# Side-chain changes in a minibinder for an Lrp/AsnC ligand-binding domain

A tyrosine projects from one of the target's β-strands, near a phenylalanine, several methionines and a glutamate, offering both a ring to lean against and a hydroxyl for hydrogen bonding. The target is an Lrp/AsnC ligand binding domain-containing protein from a Candidatus Bathyarchaeota archaeon, and the binder is a helical miniprotein of 78 residues. All structures and binding outcomes here are computed, and none comes from an experiment.

Target sequence: MTKESNPHAFIMISCDPGTNEGLLNALWEVPEVIEAYAVYGIYDQMARVKTGTMAEFRELNARIRRLPNVRSTITMFID

Starting binder: MLEGLAKLFKENKEEGREELKKALATGDRQKVLSAIVSFILKHAPREEAVKYLSYLFDAKKDDPKFDTTVEALLKAVN

The predicted pose of the binder on its target:
Amino acid sequence: MTKESNPHAFIMISCDPGTNEGLLNALWEVPEVIEAYAVYGIYDQMARVKTGTMAEFRELNARIRRLPNVRSTITMFID
Amino acid sequence: MLEGLAKLFKENKEEGREELKKALATGDRQKVLSAIVSFILKHAPREEAVKYLSYLFDAKKDDPKFDTTVEALLKAVN
């Protein structure tokens, strides 16, 4: 039985120093981002996201990676 | 799940105590949440991290459950 997936994930984001507040504000404006938090250590922010399809998720991830000062993202899908 | 998360903090006791203490001093629940999230991401294998984060984000919906979680982590690093 094949089901349509509704991807639900944590995306961890690294960004340039000094750009955290601006990026966090930008993430809040992204409709697929349910919530976002500043974090410390290896990553700078974590966003919880939901999309209707994996194609939409890939587009979202690319959009986030294109935001100013984003250096990298890592995705942790939620079962 | 809380037991596993507490063990993670206990295994990294000095860092866990320092980060939790710093966050709690702010009086800001979001900073406490951010500290716990950051600690999980640093110290847990990815598969376990997803489980701990999911537990944490469910617990934060309920103030008593979040408070109990924080108390357990504090005890583990005391």

Initially, the binder's helix 3 runs along target residues Tyr37 to Tyr40, while helix 4 faces target Phe10, Glu35, Met46 and Met76. Each variant is made from the best design so far and compared with it, and only improvements are carried forward. Substitutions are always in the binder, and target residues are identified as such.

## 1. Positions 34, 41, 50 and 54

The first variant changes Ser34 to Gly, Leu41 to Ile, Val50 to Tyr and Ser54 to Ala. Ser34 hydrogen-bonds to the backbone of target Ala38, Leu41 meets target Met12, Val50 meets target Met76, and Ser54 grazes target Phe10 and Ile78.

The variant is predicted to bind more weakly and has no reliable placement on the target. Losing the Ser34 hydroxyl or crowding position 50 could each contribute.

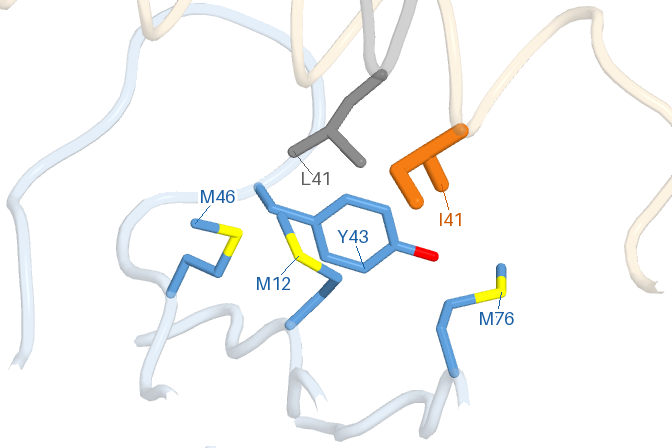
Leu41 to Ile near target Met12, Tyr43, Met46 and Met76, with the old side chain gray, the new one orange and target residues blue. These views use one predicted model apiece and draw its polar contacts as dashes; only those that persist from model to model count as bonds in the text.

## 2. Positions 41 and 57

Leu41, beside target Met12, changes to His, and Phe57 to Ala. Phe57 lies among target Phe10, Glu35, Tyr37 and Met46.

Together these are expected to reduce affinity, and the binding geometry is again uncertain. Both remove nonpolar surface from a largely hydrophobic interface, a plausible cause.

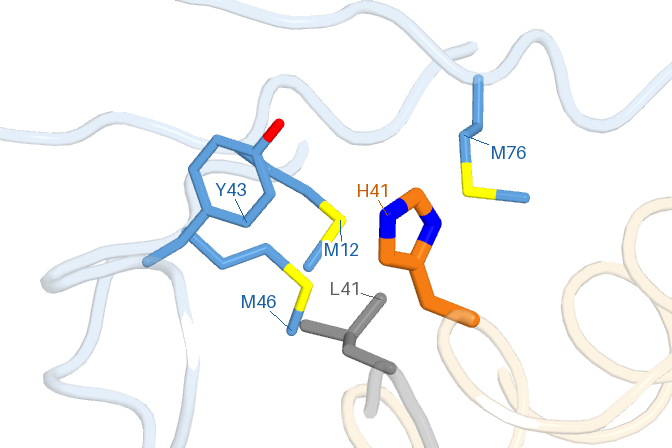
Leu41 to His, with target Met12, Tyr43, Met46 and Met76.

## 3. Positions 30 and 57

Gln30, which rests against target Tyr37, changes to Arg, and Phe57, on helix 4, to Met.

This pair is predicted to bind more tightly and becomes the best design so far. Met57 keeps the ring's partners and also reaches target Arg48, while Arg30 makes no lasting contact in this model. A flexible methionine may fit the site more easily than a rigid ring, although neither substitution is tested alone.

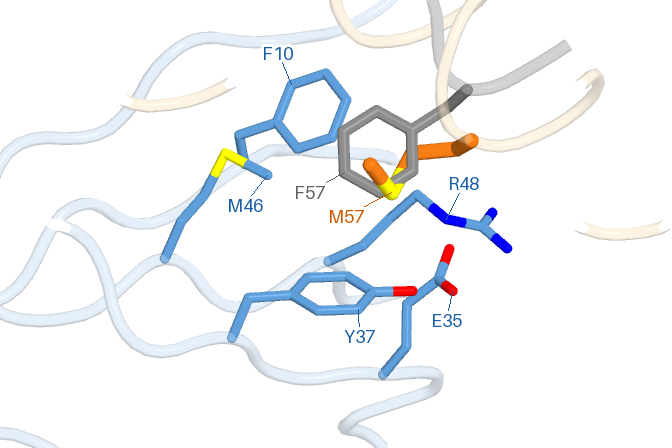
Phe57 to Met, with target Phe10, Glu35, Tyr37, Met46 and Arg48.

## 4. Positions 33 and 37

In helix 3, Leu33 changes to Lys and Val37 to Leu. Leu33 touches target Tyr37, and Val37 touches target Val39 and Met46.

Predicted affinity stays about the same. Lys33 forms a salt bridge with target Glu35 and a hydrogen bond to target Tyr37, but the binder's Lys60 loses those same interactions, so one lysine apparently just replaces another. Leu37 trades target Val39 for Tyr37.

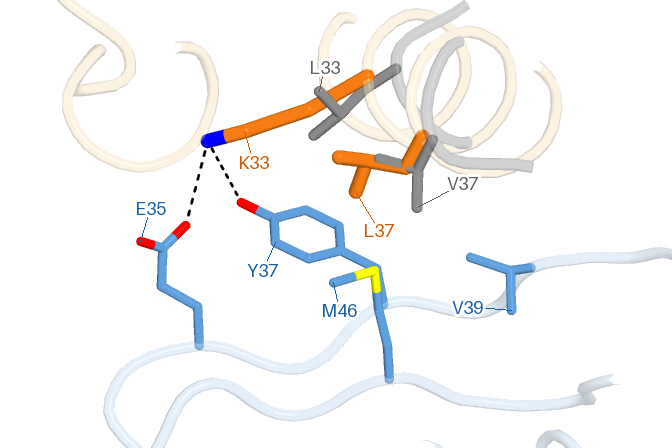
Val37 to Leu and Leu33 to Lys, with target Glu35, Tyr37, Val39 and Met46.

## 5. Position 33

Leu33, against target Tyr37, changes to Ile.

The variant is predicted to bind much more tightly, and Ile33 is retained. Its partner is still the same tyrosine, so the contacts alone do not explain the gain. Isoleucine branches closer to the backbone and may sit more snugly against the ring.

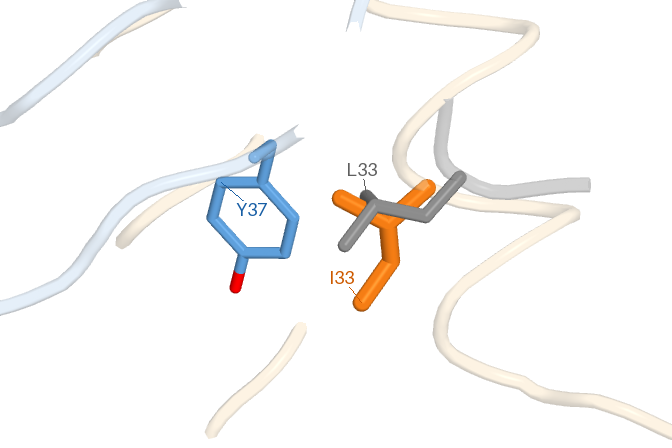
Leu33 to Ile beside target Tyr37.

## 6. Positions 37 and 54

Val37 changes to Ile and Ser54 to Thr. The valine contacts target Val39 and Met46, whereas the serine only brushes target Phe10 and Ile78.

These substitutions are expected to enhance affinity, and both are carried forward. Ile37 keeps its partners and adds target Tyr37, while Thr54 remains marginal. Better filling at position 37 is the likelier explanation, though it is not isolated.

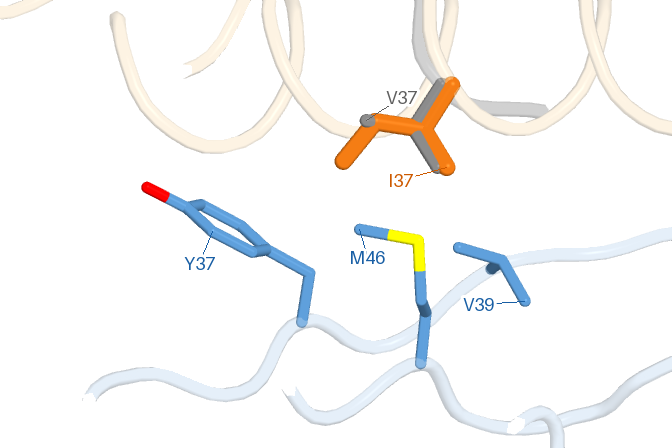
Val37 to Ile, with target Tyr37, Val39 and Met46.

## 7. Positions 30, 38, 41 and 46

This variant changes Arg30 to Ile, Ser38 to Val, Leu41 to Gln and Arg46 to Tyr. In the best design so far, Arg30 and Ser38 hydrogen-bond to the backbone of target Ala36 and Tyr40, respectively. Leu41 contacts target Met12 and Tyr43, and Arg46 contacts target Met76.

A large reduction in affinity is predicted. Both backbone hydrogen bonds disappear, as does one from the binder's Glu19 to target Tyr40, and Gln41 hardly reaches its neighbors. A new bond from Tyr46 to the backbone of target Thr75 seems insufficient compensation.

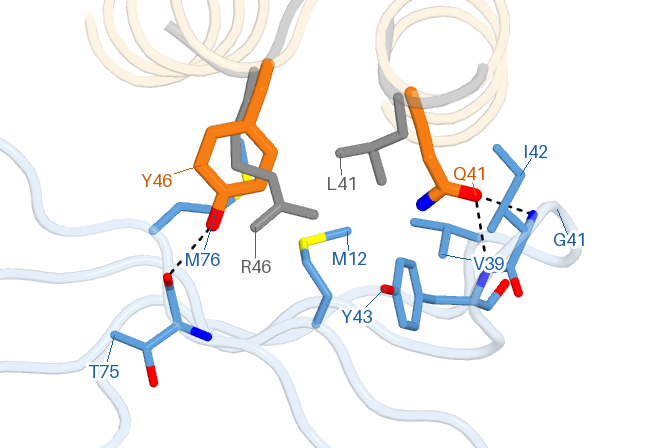
Leu41 to Gln and Arg46 to Tyr, with target Met12, Tyr43, Thr75 and Met76 among the residues drawn.

## 8. Positions 42 and 46

Lys42, which has no persistent target contact, changes to Gln, as does Arg46, next to target Met76.

Little change in affinity is expected. Gln42 reaches target Tyr40 and Gln46 keeps the methionine contact, suggesting that neither positive charge is essential.

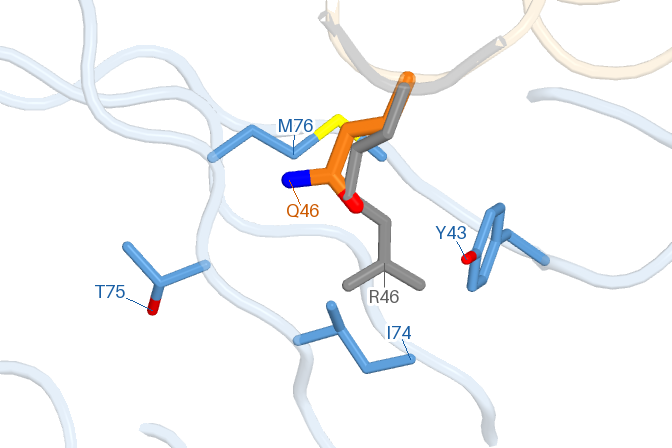
Arg46 to Gln, with target Tyr43, Ile74, Thr75 and Met76.

## 9. Positions 33 and 61

Ile33, on target Tyr37, changes to Val, and Lys61, near the similarly charged target Arg48, to Glu.

The variant is predicted to bind about as tightly as before. Val33 still meets the tyrosine. Glu61 lies near target Glu35, so the charge reversal probably exchanges one repulsion for another.

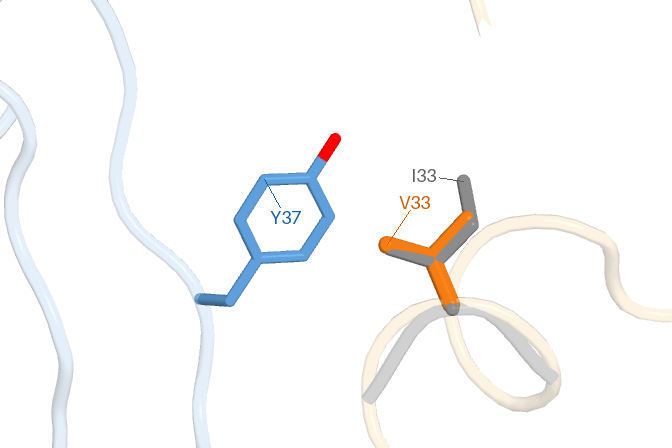
Ile33 to Val beside target Tyr37.

## 10. Positions 50 and 57

Val50 changes to Thr and Met57 to Tyr. The valine contacts target Met76 and Ile78, and the methionine contacts target Phe10, Tyr37 and Met46.

The resulting design is predicted to bind far more weakly. Tyr57 hydrogen-bonds to target Arg48 but leaves the hydrophobic cluster, and Thr50 only skims the surface. One polar bond apparently cannot repay the lost nonpolar contact.

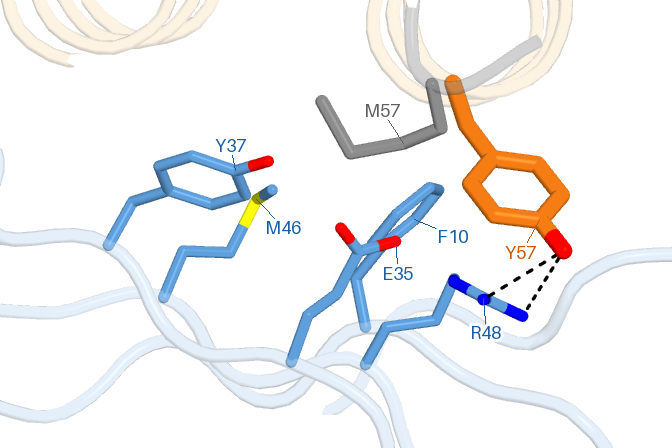
Met57 to Tyr, with target Phe10, Glu35, Tyr37, Met46 and Arg48.

## 11. Positions 14 and 57

Glu14, in helix 2 and without a regular target partner, changes to Pro. Met57, among target Phe10, Tyr37 and Met46, returns to Phe.

This combination is expected to reduce affinity. Phe57 keeps those partners and adds target Glu35 and Arg48, so wider contact does not guarantee a better fit. Pro14 stays off the target but may also disturb its helix.

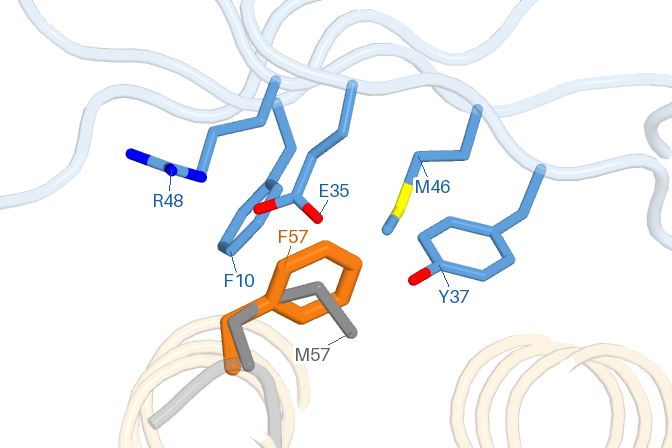
Met57 to Phe, with target Phe10, Glu35, Tyr37, Met46 and Arg48.

## 12. Positions 38, 41, 53 and 60

Here Ser38 changes to Ala, Leu41 to Tyr, Leu53 to Ile and Lys60 to Leu. Ser38 bonds to the backbone of target Tyr40, Leu41 meets target Met12 and Tyr43, and Leu53 meets target Phe10 and Met46. Lys60 pairs with target Glu35 and hydrogen-bonds to target Tyr37.

Much weaker binding is predicted, with no dependable model of the complex. Two polar anchors are removed and two hydrophobic contacts reshaped at once, so the cause cannot be assigned.

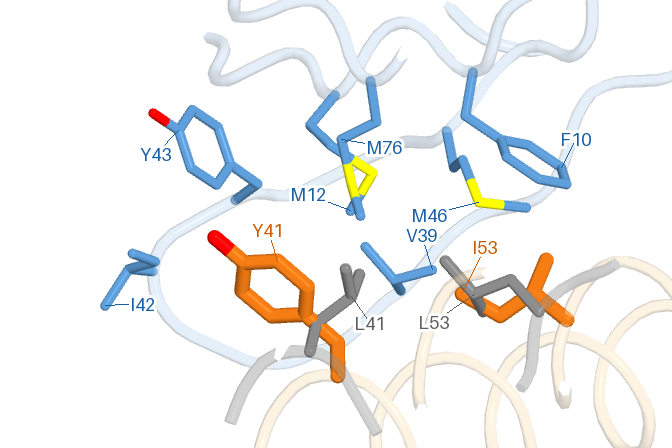
Leu41 to Tyr and Leu53 to Ile, with target residues including Phe10, Met12, Tyr43 and Met46.

## 13. Positions 33 and 35

Ile33, against target Tyr37, reverts to Leu, while Ala35, at the fringe of target Tyr40, changes to Glu.

The variant is predicted to bind more weakly. The binder's Glu35 hydrogen-bonds to target Tyr40, but its Glu19 loses that role, and Met57 slips off target Met46. Leu33 still touches the tyrosine, yet variant 5 suggests that it accounts for the decline.

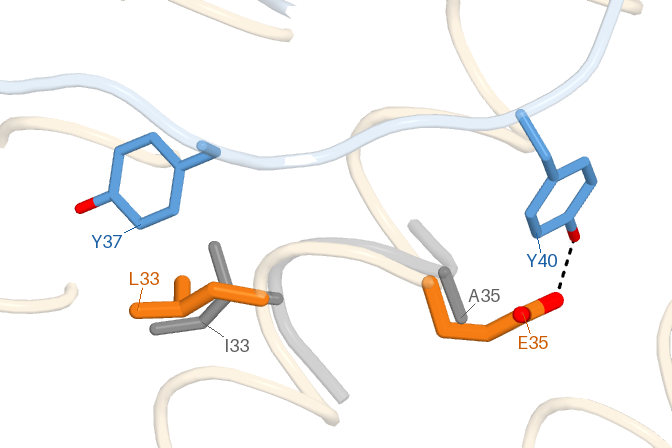
Ile33 to Leu and Ala35 to Glu, with target Tyr37 and Tyr40.

## 14. Position 46

Arg46, which lies against target Met76, changes to Asn.

Affinity is expected to be essentially unchanged. The shorter Asn46 scarcely reaches the methionine, implying that this contact contributes little.

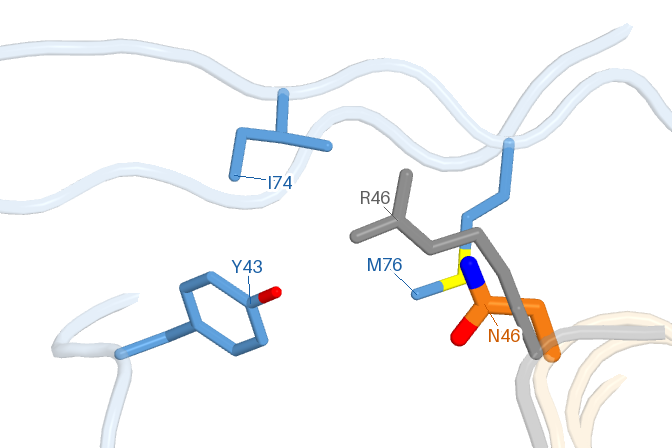
Arg46 to Asn, with target Tyr43, Ile74 and Met76.

## 15. Positions 33 and 57

Ile33 changes to Val and Met57 to Phe. Both original residues touch target Tyr37, and Met57 also meets target Phe10 and Met46.

Weaker binding is predicted. Val33 keeps its contact, and Phe57 again extends to target Glu35 and Arg48. Because Val33 is tolerated in variant 9, this result joins variants 3 and 11 in suggesting that methionine suits position 57 better than phenylalanine.

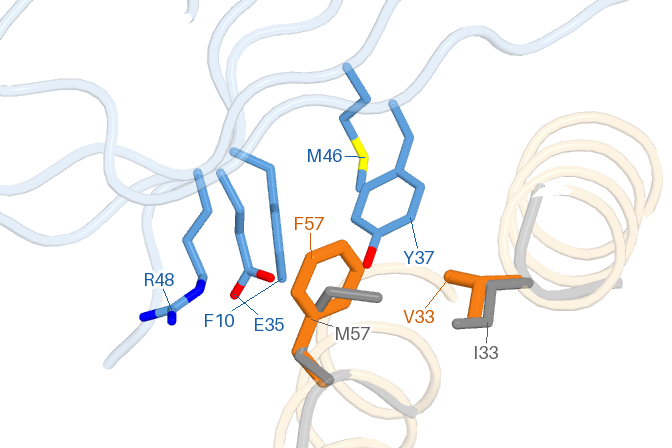
Met57 to Phe and Ile33 to Val, with target Phe10, Glu35, Tyr37, Met46 and Arg48.

## 16. Positions 33 and 37

Ile33, beside target Tyr37, changes to Val, and Ile37, among target Tyr37, Val39 and Met46, to Glu.

The pair is expected to reduce affinity sharply, and no binding geometry can be trusted. Given the earlier tolerance of Val33, the likely cause is burying a carboxylate among hydrophobic side chains.

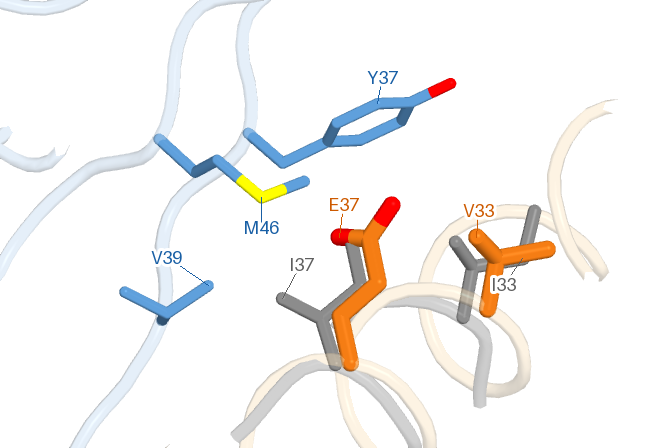
Ile37 to Glu and Ile33 to Val, with target Tyr37, Val39 and Met46.

## 17. Positions 1, 10, 46 and 67

Met1 changes to Pro, Lys10 to Ser, Arg46 to Gln and Asp67 to Asn. Only Arg46 has a consistent target partner, Met76.

This variant is predicted to bind more tightly, and all four substitutions are kept. Gln46 preserves the contact and the others stay off the target, while Met57 gains target Glu35 and Leu41 loses target Tyr43. These shifts do not explain the improvement. Since Gln46 brings no gain in variant 8, an indirect effect on the binder's fold is possible.

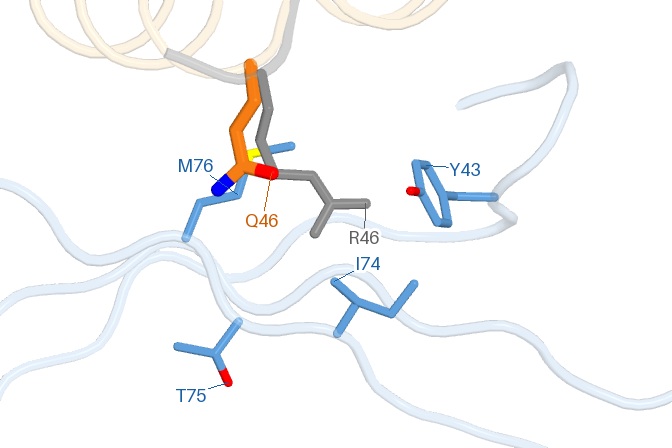
Arg46 to Gln, with target Tyr43, Ile74, Thr75 and Met76.

## 18. Positions 30 and 53

Arg30 returns to Gln and Leu53 changes to Ala. Arg30 bonds to the backbone of target Ala36 and leans on target Tyr37, while Leu53 contacts target Phe10 and Met46.

Predicted affinity falls substantially, despite a new salt bridge from the binder's Asp58 to target Arg48. Gln30 lacks the backbone bond, and Ala53 no longer reaches target Met46, probably leaving a cavity. Either loss could matter.

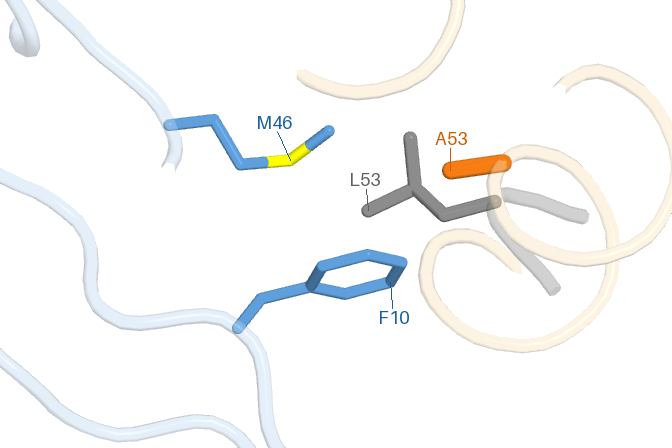
Leu53 to Ala, with target Phe10 and Met46.

## 19. Positions 30 and 57

Arg30, bonded to the backbone of target Ala36, changes to Met. Met57, among target Phe10, Glu35, Tyr37 and Met46, changes to Glu.

The variant is predicted to bind much more weakly. Glu57 forms a salt bridge with target Arg48, but it abandons the hydrophobic cluster and approaches the negative target Glu35. Met30 touches target Tyr37 without the backbone bond. As in variant 10, engaging the arginine seems a poor exchange.

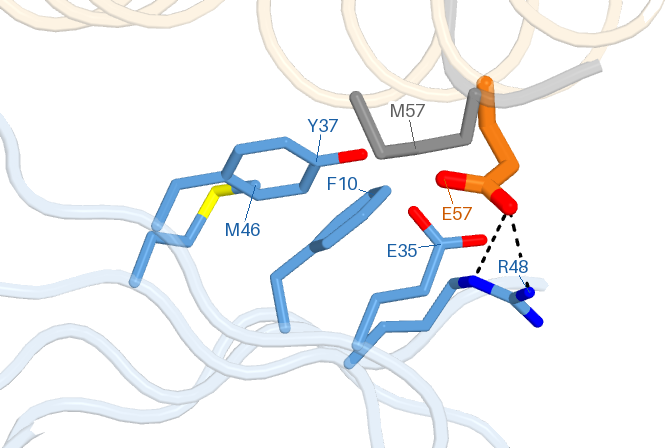
Met57 to Glu, with target Phe10, Glu35, Tyr37, Met46 and Arg48.

## What the target favors

The best design overall is variant 17, which also inherits Arg30, Ile33, Ile37, Thr54 and Met57. It is predicted to bind much more tightly than the starting binder, and its interface is modelled with confidence.

Final binder: PLEGLAKLFSENKEEGREELKKALATGDRRKVISAIISFILKHAPQEEAVKYLTYLMDAKKDDPKFNTTVEALLKAVN

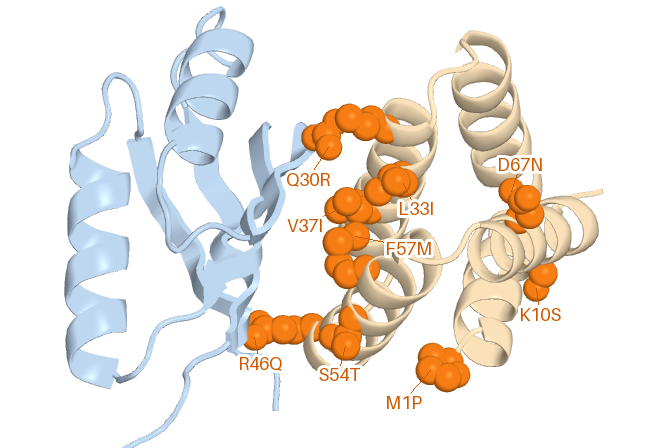
The final complex, with the target pale blue, the binder pale orange and side chains that differ from the start as orange spheres.

The predictions favor aliphatic side chains over the surface formed by target Phe10, Tyr37, Val39 and Met46: isoleucine at binder positions 33 and 37, leucine at 53 and methionine at 57. The evidence is most direct for Ile33 over leucine. The binder's Leu41 and Val50 extend this layer to target Met12, Met76 and Ile78, although they are only ever changed alongside other residues.

Around this core, the favored designs retain hydrogen bonds from Arg30, Ser34 and Ser38 to the target backbone and from Glu19 to target Tyr40, together with a salt bridge from Lys60 to target Glu35. Binder position 46 tolerates arginine, glutamine or asparagine.

The predictions argue against charge at binder positions 37 and 57, aromatic rings at 57, shrinking Leu53 or removing the backbone-binding side chains. New polar contacts, particularly with target Arg48, appear not to be worth the loss of hydrophobic packing.